The target was ribonuclease P protein component 2 from Altarchaeum, or possibly one domain of it: MKLPPGIRERKRYIIFKVISELNCNKKFSKEEILRGCLYTVHSFLGDREMSDANIYLTDWNQDFGIGILKTSHKTKDSVIVALSLLSSINRKEISVIPLNTTGTIKKAKEISRIAITDIKPQKPKAKFNISENDF

The starting design was a 67-residue minibinder: SDEEDEELEELIKLIKTAAKLFKDVLKSFKKKGDKKYRKVVRILRKQLKRLYKLEKKYIKEAKEDNQ

Here is the predicted structure of the unmutated complex.
């Protein structure tokens, strides 16, 4: 029987997509993505908070540009903001789009799989707009 | 082309999903009284502006290809 830990940090998984420019065929390795994430998160959080973030790139699908980033429940929201600041990898312009968060890797992998398969072609008939004022 | 229409639909879904998540993140920073709240609002608004610019490029490409 193990001694119970004190208060354990709960884990959170952020599912995100990386989009490059329309005509860019560049695919990024897991290491390239992790390095970019670590740099941007560190810059936003600073040294003190970074030590608590426990950043780990759990999954990376190079073909679809979808990844799962592990962090703690306390740093999750700050890491989402930091990911929105990540705008280039190896001097290639990108956008990182966080999609969802979960408390388990099992749910995160399920959401990642659905994100890959749920996009079906459909011709747009009406414009869809998201207003900046909704913030 | 059908491929460009698919990419546009995917992007629209991604932007909608991100905007919902961003609203939750902003609510969390506001609830905690986090001093970074105003900065976070600016960052997330800029990200949405970048995504809207990308959406406009996709619409333009789709129109040119459908001619």
């Amino acid at each position: 029987m193990k001694l119970p830990p004190g208060i354990r940090e709960r884990k959170r998984y952020i599912i995100f997509k990386v989009i490059s420019e329309l005509n860019c065929n560049k695919k990024f390795s897991k290491e390239e993505i992790l390095r970019g994430c670590l740099y941007t998160v560190h810059s936003f959080l600073g040294d003190r908070e970074m030590s608590d973030a426990n950043i780990y790139l759990t999954d990376w699908n190079q073909d679809f540009g979808i990844g799962i980033l592990k962090t703690s429940h306390k740093t999750k929201d700050s890491v989402i903001v930091a990911l929105s600041l990540l705008s280039s990898i190896n001097r290639k312009e990108i956008s990182v789009i966080p999609l969802n968060t979960t408390g388990t890797i099992k749910k995160a992998k399920e959401i990642s799989r659905i994100a890959i398969t749920d996009i079906k072609p459909q011709k747009p008939k009406a414009k869809f707009n998201i207003s900046e004022n909704d913030f | 082309s059908d491929e460009e229409d698919e990419e546009l639909e995917e992007l629209i879904k991604l932007i909608k999903t991100a905007a919902k998540l961003f609203k939750d993140v902003l609510k969390s920073f506001k609830k905690k009284g986090d001093k970074k709240y105003r900065k976070v609002v600016r960052i997330l608004r800029k990200q949405l502006k970048r995504l809207y610019k990308l959406e406009k490029k996709y619409i333009k490409e789709a129109k040119e290809d459908n001619q």

Two binder helices lay across a largely hydrophobic site. The target's helices contributed Phe44, Ile80, Val81 and Leu85, with the acidic Glu49 and Asp77 alongside. Its strands supplied Lys17, Ile19 and Ser95 through Asn100, and a loop carried Glu21, Leu22 and Asn23. All structures and binding outcomes here were computed, and none was measured. Each candidate was compared with its parent, the best design up to that point.

## Candidate 1

Incorporating p.Phe22Tyr was predicted to boost affinity. Both rings, on binder helix 1, rested against target Ile80 and Pro98. Nearby, binder Ala18 gained contact with target Pro98, while binder Leu21 lost target Ile80. The added hydroxyl had no evident hydrogen-bond partner on the target, so subtle repacking was only a possible explanation. This candidate became the parent.

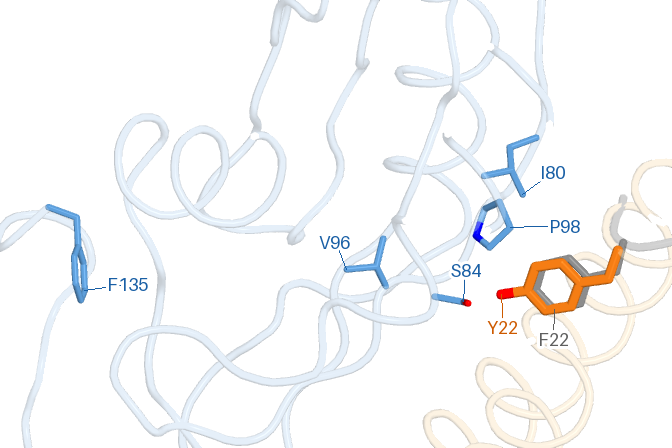
The p.Phe22Tyr swap, with the old side chain gray, the new one orange, and target residues including Ile80 and Pro98 blue. The close-ups each come from a single predicted structure, whose polar contacts are dashed; the text follows the consensus of the predictions, so the two can differ.

## Candidate 2

For p.Phe29Trp, p.Gln47Arg and p.Tyr58His, the predicted consequence was a large loss of binding. Binder Trp29 kept target Asp77 and Val81 but lost Ser78. On helix 2, Arg47 hydrogen-bonded to the target backbone at Ser84 and Leu85, whereas glutamine had bonded at Val96. Binder His58 gave up target Leu22 and only grazed Glu21. The binder also shifted and lost its salt bridge to target Glu49. No single swap could be blamed, and none was kept.

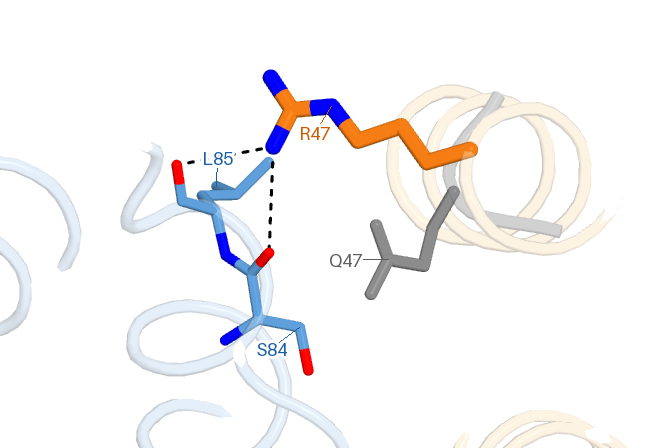
The p.Gln47Arg swap near target Ser84 and Leu85, with the old binder overlaid on the new pose.

## Candidate 3

Modeled here were p.Glu10Ala, p.Tyr22Arg and p.Ile43Lys, which appeared to impair binding severely. The binder could not be placed reliably. In the parent, Glu10 had touched target Ile119, Tyr22 had covered target Ile80 and Pro98, and Ile43 had nestled against target Phe44, Val81 and Leu85. Putting positive charges into those last two hydrophobic patches was a plausible cause. The parent stayed.

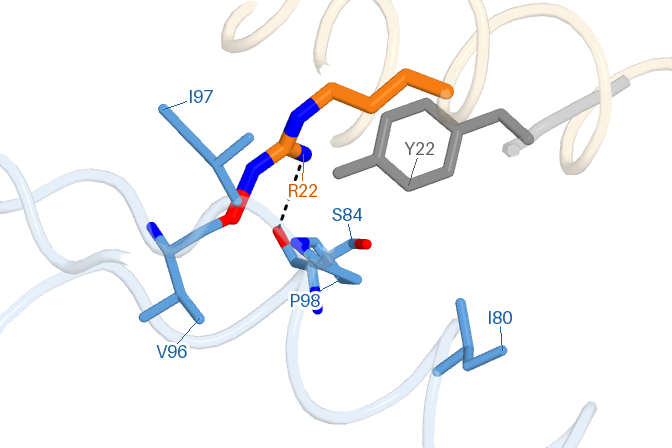
The p.Tyr22Arg swap with target Ile80, Ser84 and Val96 through Pro98.

## Candidate 4

With p.Glu3Gln, p.Glu10Val and p.Val40Trp, binding was expected to be poorer. Binder position 3 had no stable contact either way, and Val10 touched target Asp118 as well as Ile119. On helix 2, Trp40 met target Phe44 and Ser78 in place of Val81, and the pose moved. The indole may have been too bulky for the space valine filled, though it was not tested alone. The swaps were dropped.

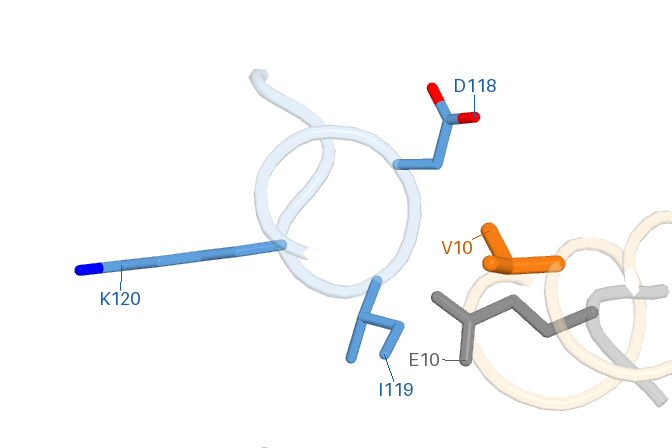
The p.Glu10Val swap beside target Asp118, Ile119 and Lys120.

## Candidate 5

Incorporating p.Ala18Tyr, p.Ile43Met and p.Leu54Asn was predicted to reduce affinity sharply. No trustworthy arrangement of the complex emerged. Binder Ala18 had sat against target Pro98, binder Ile43 against target Phe44, Val81 and Leu85, and binder Leu54 against target Ile19. Crowding, altered shape and added polarity, respectively, could each have contributed. The parent was retained.

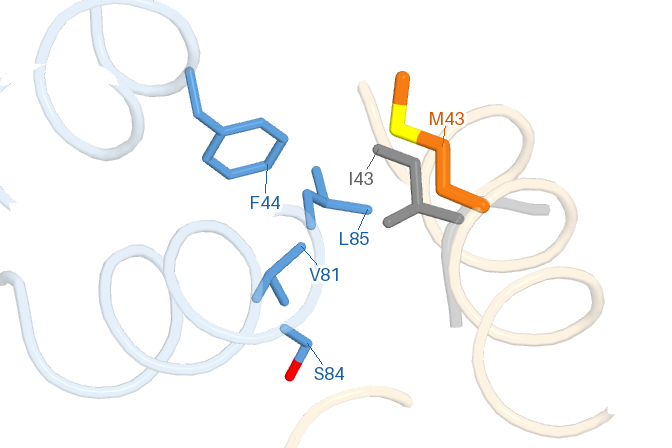
The p.Ile43Met swap among target Phe44, Val81, Ser84 and Leu85.

## Candidate 6

The p.Tyr58Trp swap made essentially no predicted difference to complex formation. The larger ring, late in helix 2, leaned on target Ile19 instead of Leu22, and binder Glu61 also lost target Leu22. Trading one hydrophobic partner for another apparently balanced out, and the parent stood.

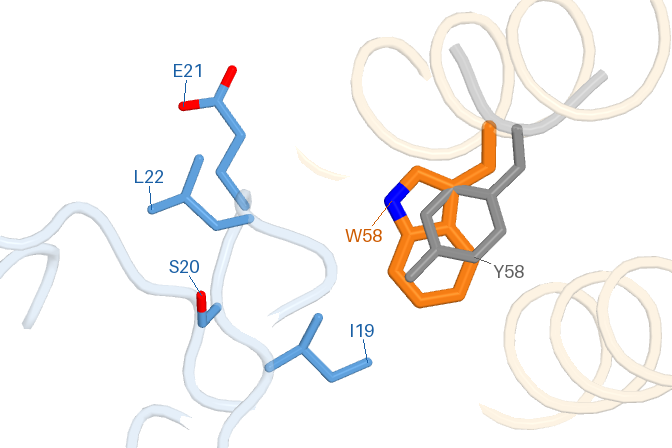
The p.Tyr58Trp swap alongside target Ile19 through Leu22.

## Candidate 7

This model combined p.Tyr22Phe, p.Val25Ile and p.Gln47His, and it appeared to impair binding. Binder Phe22 kept target Pro98 but lost Ile80. Binder Ile25 retained valine's partners, target Asp77 and Ile80, while binder His47 kept the backbone hydrogen bond to target Val96 and added one to Ser84. Undoing candidate 1's swap could account for the decline, although the others may have contributed. None was adopted.

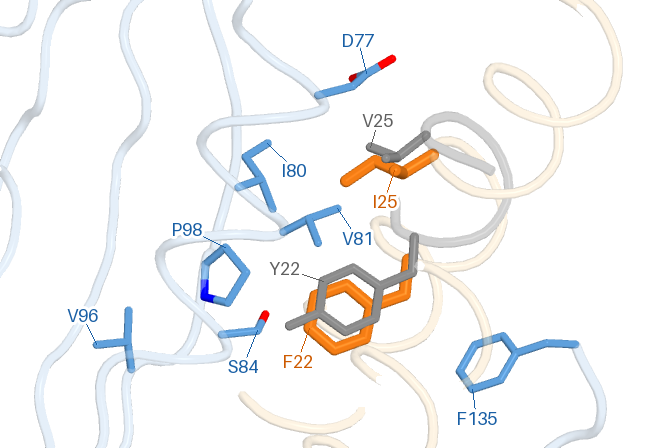
The p.Tyr22Phe and p.Val25Ile swaps near target Asp77, Ile80, Val81 and Pro98.

## Candidate 8

With p.Phe29Gly, binding was expected to be much poorer. The helix 1 phenylalanine had covered target Asp77, Ser78 and Val81. Glycine made no lasting contact, and the binder moved. This single swap suggested that the ring was an anchor, though glycine may also have loosened the helix. Binder Phe29 stayed.

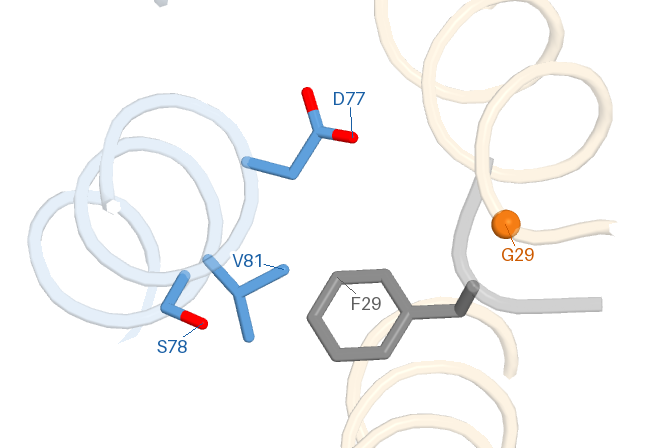
The p.Phe29Gly swap facing target Asp77, Ser78 and Val81.

## Candidate 9

Incorporating p.Leu14Ala was predicted to leave affinity about the same. The helix 1 leucine had lain against target Lys17 and Ile97, whereas alanine only brushed target Ile97 and Leu99. Binder Leu11 settled against target Ile19, perhaps compensating. The swap was not carried forward.

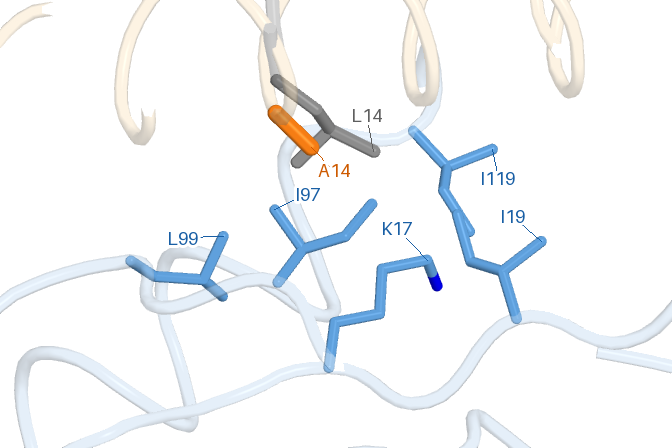
The p.Leu14Ala swap near target Lys17, Ile19, Ile97 and Leu99.

## Candidate 10

For p.Tyr58Phe, the computed effect on complex formation was negligible. Either ring rested on target Leu22, which suggested that the hydroxyl contributed little at this position. The parent kept its tyrosine.

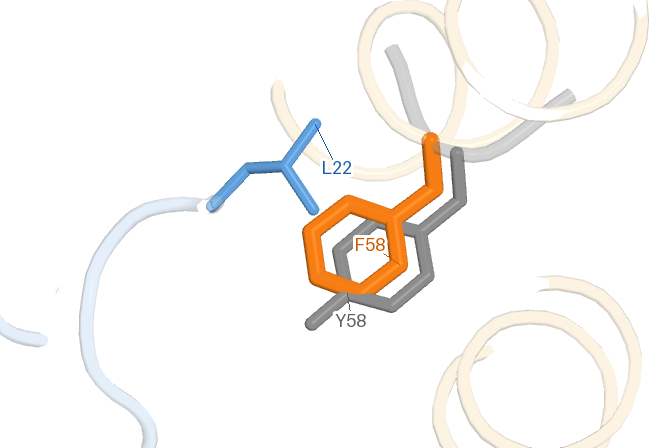
The p.Tyr58Phe swap next to target Leu22.

## Candidate 11

The swap modeled here was p.Leu11Phe, and it appeared to weaken binding. Both helix 1 side chains only skimmed target Ile19. The pose shifted and binder Ile15 reached target Ile130, but the contacts did not explain the decline. Leucine was retained.

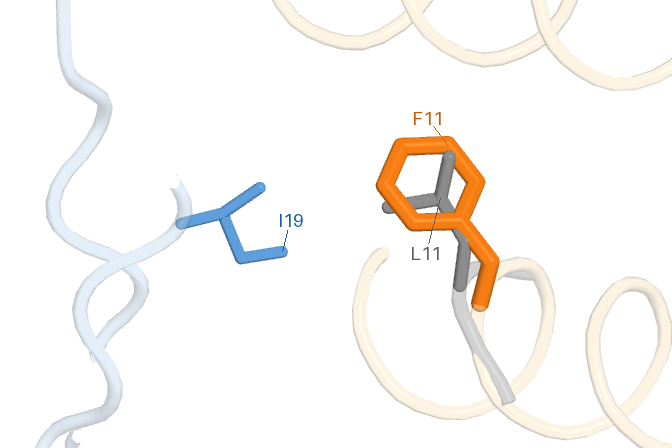
The p.Leu11Phe swap near target Ile19, with the old binder superimposed on the new pose.

## Candidate 12

With p.Ala18Leu, p.Val25Ala and p.Glu61Asp, binding was expected to be far poorer. The prediction gave no dependable placement. The original binder residues had touched, in order, target Pro98, target Asp77 and Ile80, and target Leu22. As in candidate 5, enlarging binder Ala18 may have crowded the interface, but trimming Val25 could also have removed useful packing. The parent was unchanged.

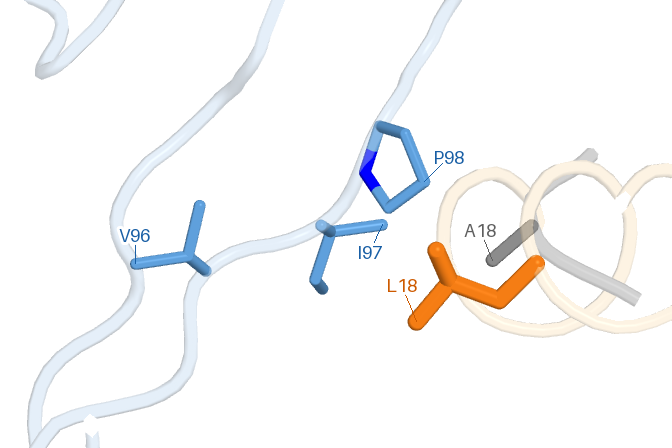
The p.Ala18Leu swap by target Val96, Ile97 and Pro98, with the variant overlaid on the parent's pose.

## Candidate 13

Incorporating p.Tyr22Gly was predicted to reduce affinity greatly. The ring's contacts with target Ile80 and Pro98 vanished, and binder Ala18 and Leu44 lost target Pro98 and Val81, respectively. New contacts elsewhere, including binder Leu21 with target Ile80, did not make up for it. The ring therefore looked like another anchor, with the same caveat about glycine in a helix, and it was kept.

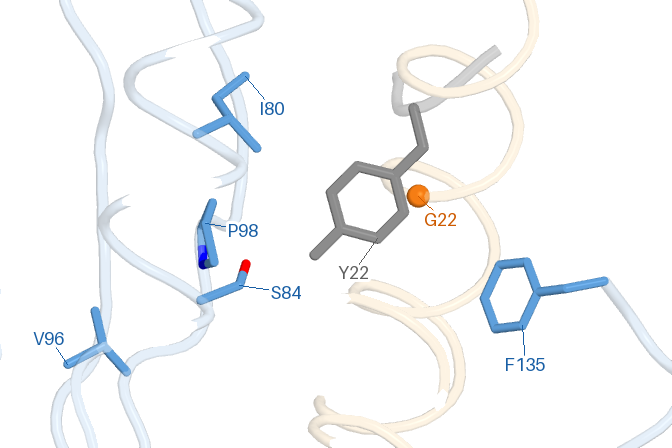
The p.Tyr22Gly swap near target Ile80, Ser84, Val96 and Pro98.

## Candidate 14

Together, p.Glu10Ala, p.Tyr58Trp and p.Glu61Val had no appreciable predicted consequence for complex formation. Binder position 10 lost target Ile119, while binder Trp58 and Val61 both stayed against target Leu22. The tolerance of Ala10 here pointed further toward the added positive charges as candidate 3's problem. The parent remained.

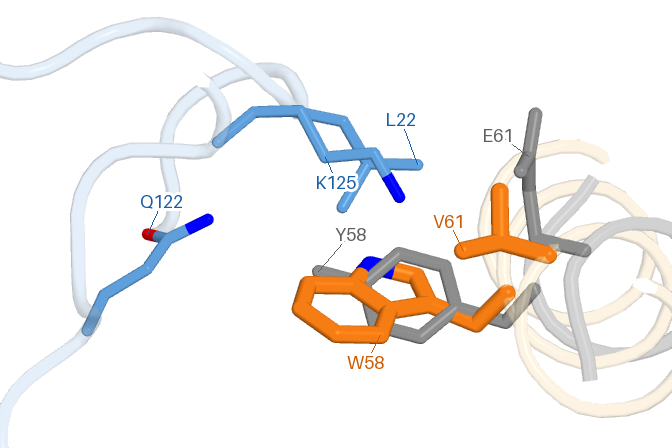
The p.Tyr58Trp and p.Glu61Val swaps with target Leu22, Gln122 and Lys125.

## Candidate 15

Modeled in this case were p.Glu7Gln, p.Tyr58Trp and p.Ala62Val, which appeared to enhance binding. Binder positions 7 and 62 had made no stable contact before. In a shifted pose, Gln7 on helix 1 touched target Leu22 and hydrogen-bonded to the backbone and side chain of target Asn23, a role suited to an amide that can both donate and accept. On helix 2, Trp58 covered target Glu21 and Leu22, and Val62 met that same leucine.

Binder Glu4 also engaged target Leu22 and Asn23, while binder Lys57 lost its salt bridge to target Glu21 and binder Glu61 left target Leu22. Since p.Tyr58Trp alone had been neutral, the gain probably needed one or both of the other swaps. This candidate became the parent.

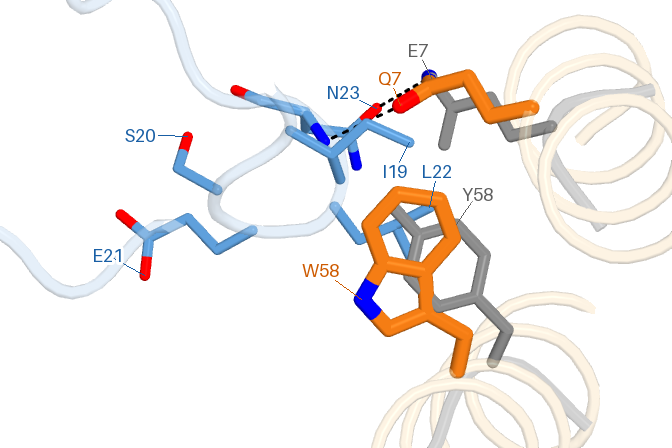
The p.Tyr58Trp and p.Glu7Gln swaps around target Ile19 through Asn23.

## Candidate 16

With p.Leu14Met, p.Leu21Lys and p.Lys32Asn, all on helix 1, binding was expected to be comparable. Binder Met14 added target Ile19 and Leu99 to leucine's contacts. Binder Lys21 kept target Pro98, exchanged Leu99 for Ile80 and hydrogen-bonded to target Thr101. Binder Asn32 lost a glancing contact with target Asp77. The extra contacts brought no predicted benefit, so the parent stood.

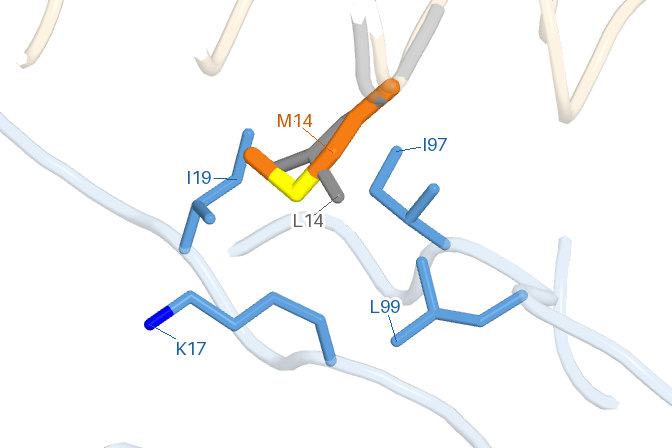
The p.Leu14Met swap among target Lys17, Ile19, Ile97 and Leu99.

## What the predictions favored

The best design was candidate 15, carrying p.Glu7Gln, p.Phe22Tyr, p.Tyr58Trp and p.Ala62Val. It was predicted to bind far better than the start, with a confidently modeled interface.

Its sequence was: SDEEDEQLEELIKLIKTAAKLYKDVLKSFKKKGDKKYRKVVRILRKQLKRLYKLEKKWIKEVKEDNQ

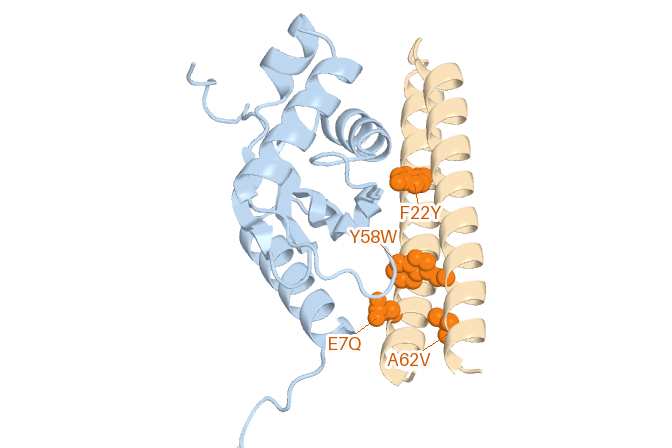
The final complex, with the target pale blue, the binder pale orange and the side chains changed from the start as orange spheres.

The predictions favored aromatic anchors at binder positions 22 and 29: tyrosine over target Ile80 and Pro98, and phenylalanine over target Asp77, Ser78 and Val81. Around them, the best design kept a small Ala18, aliphatic Val25, Val40 and Ile43, and a Gln47 that bonded to the target backbone, although these binder positions were only varied in combinations. The models also favored engaging the target's Leu22 and Asn23 loop from both helices, with an amide at binder position 7, an aromatic at 58 and valine at 62.

Binder positions 10, 14 and 61 were more forgiving, and position 58 accepted tyrosine, phenylalanine or tryptophan. The clearest things to avoid were glycine at either anchor and phenylalanine at binder position 11. Less directly, the predictions argued against bulk at binder positions 18 and 40 and positive charge at 22 and 43.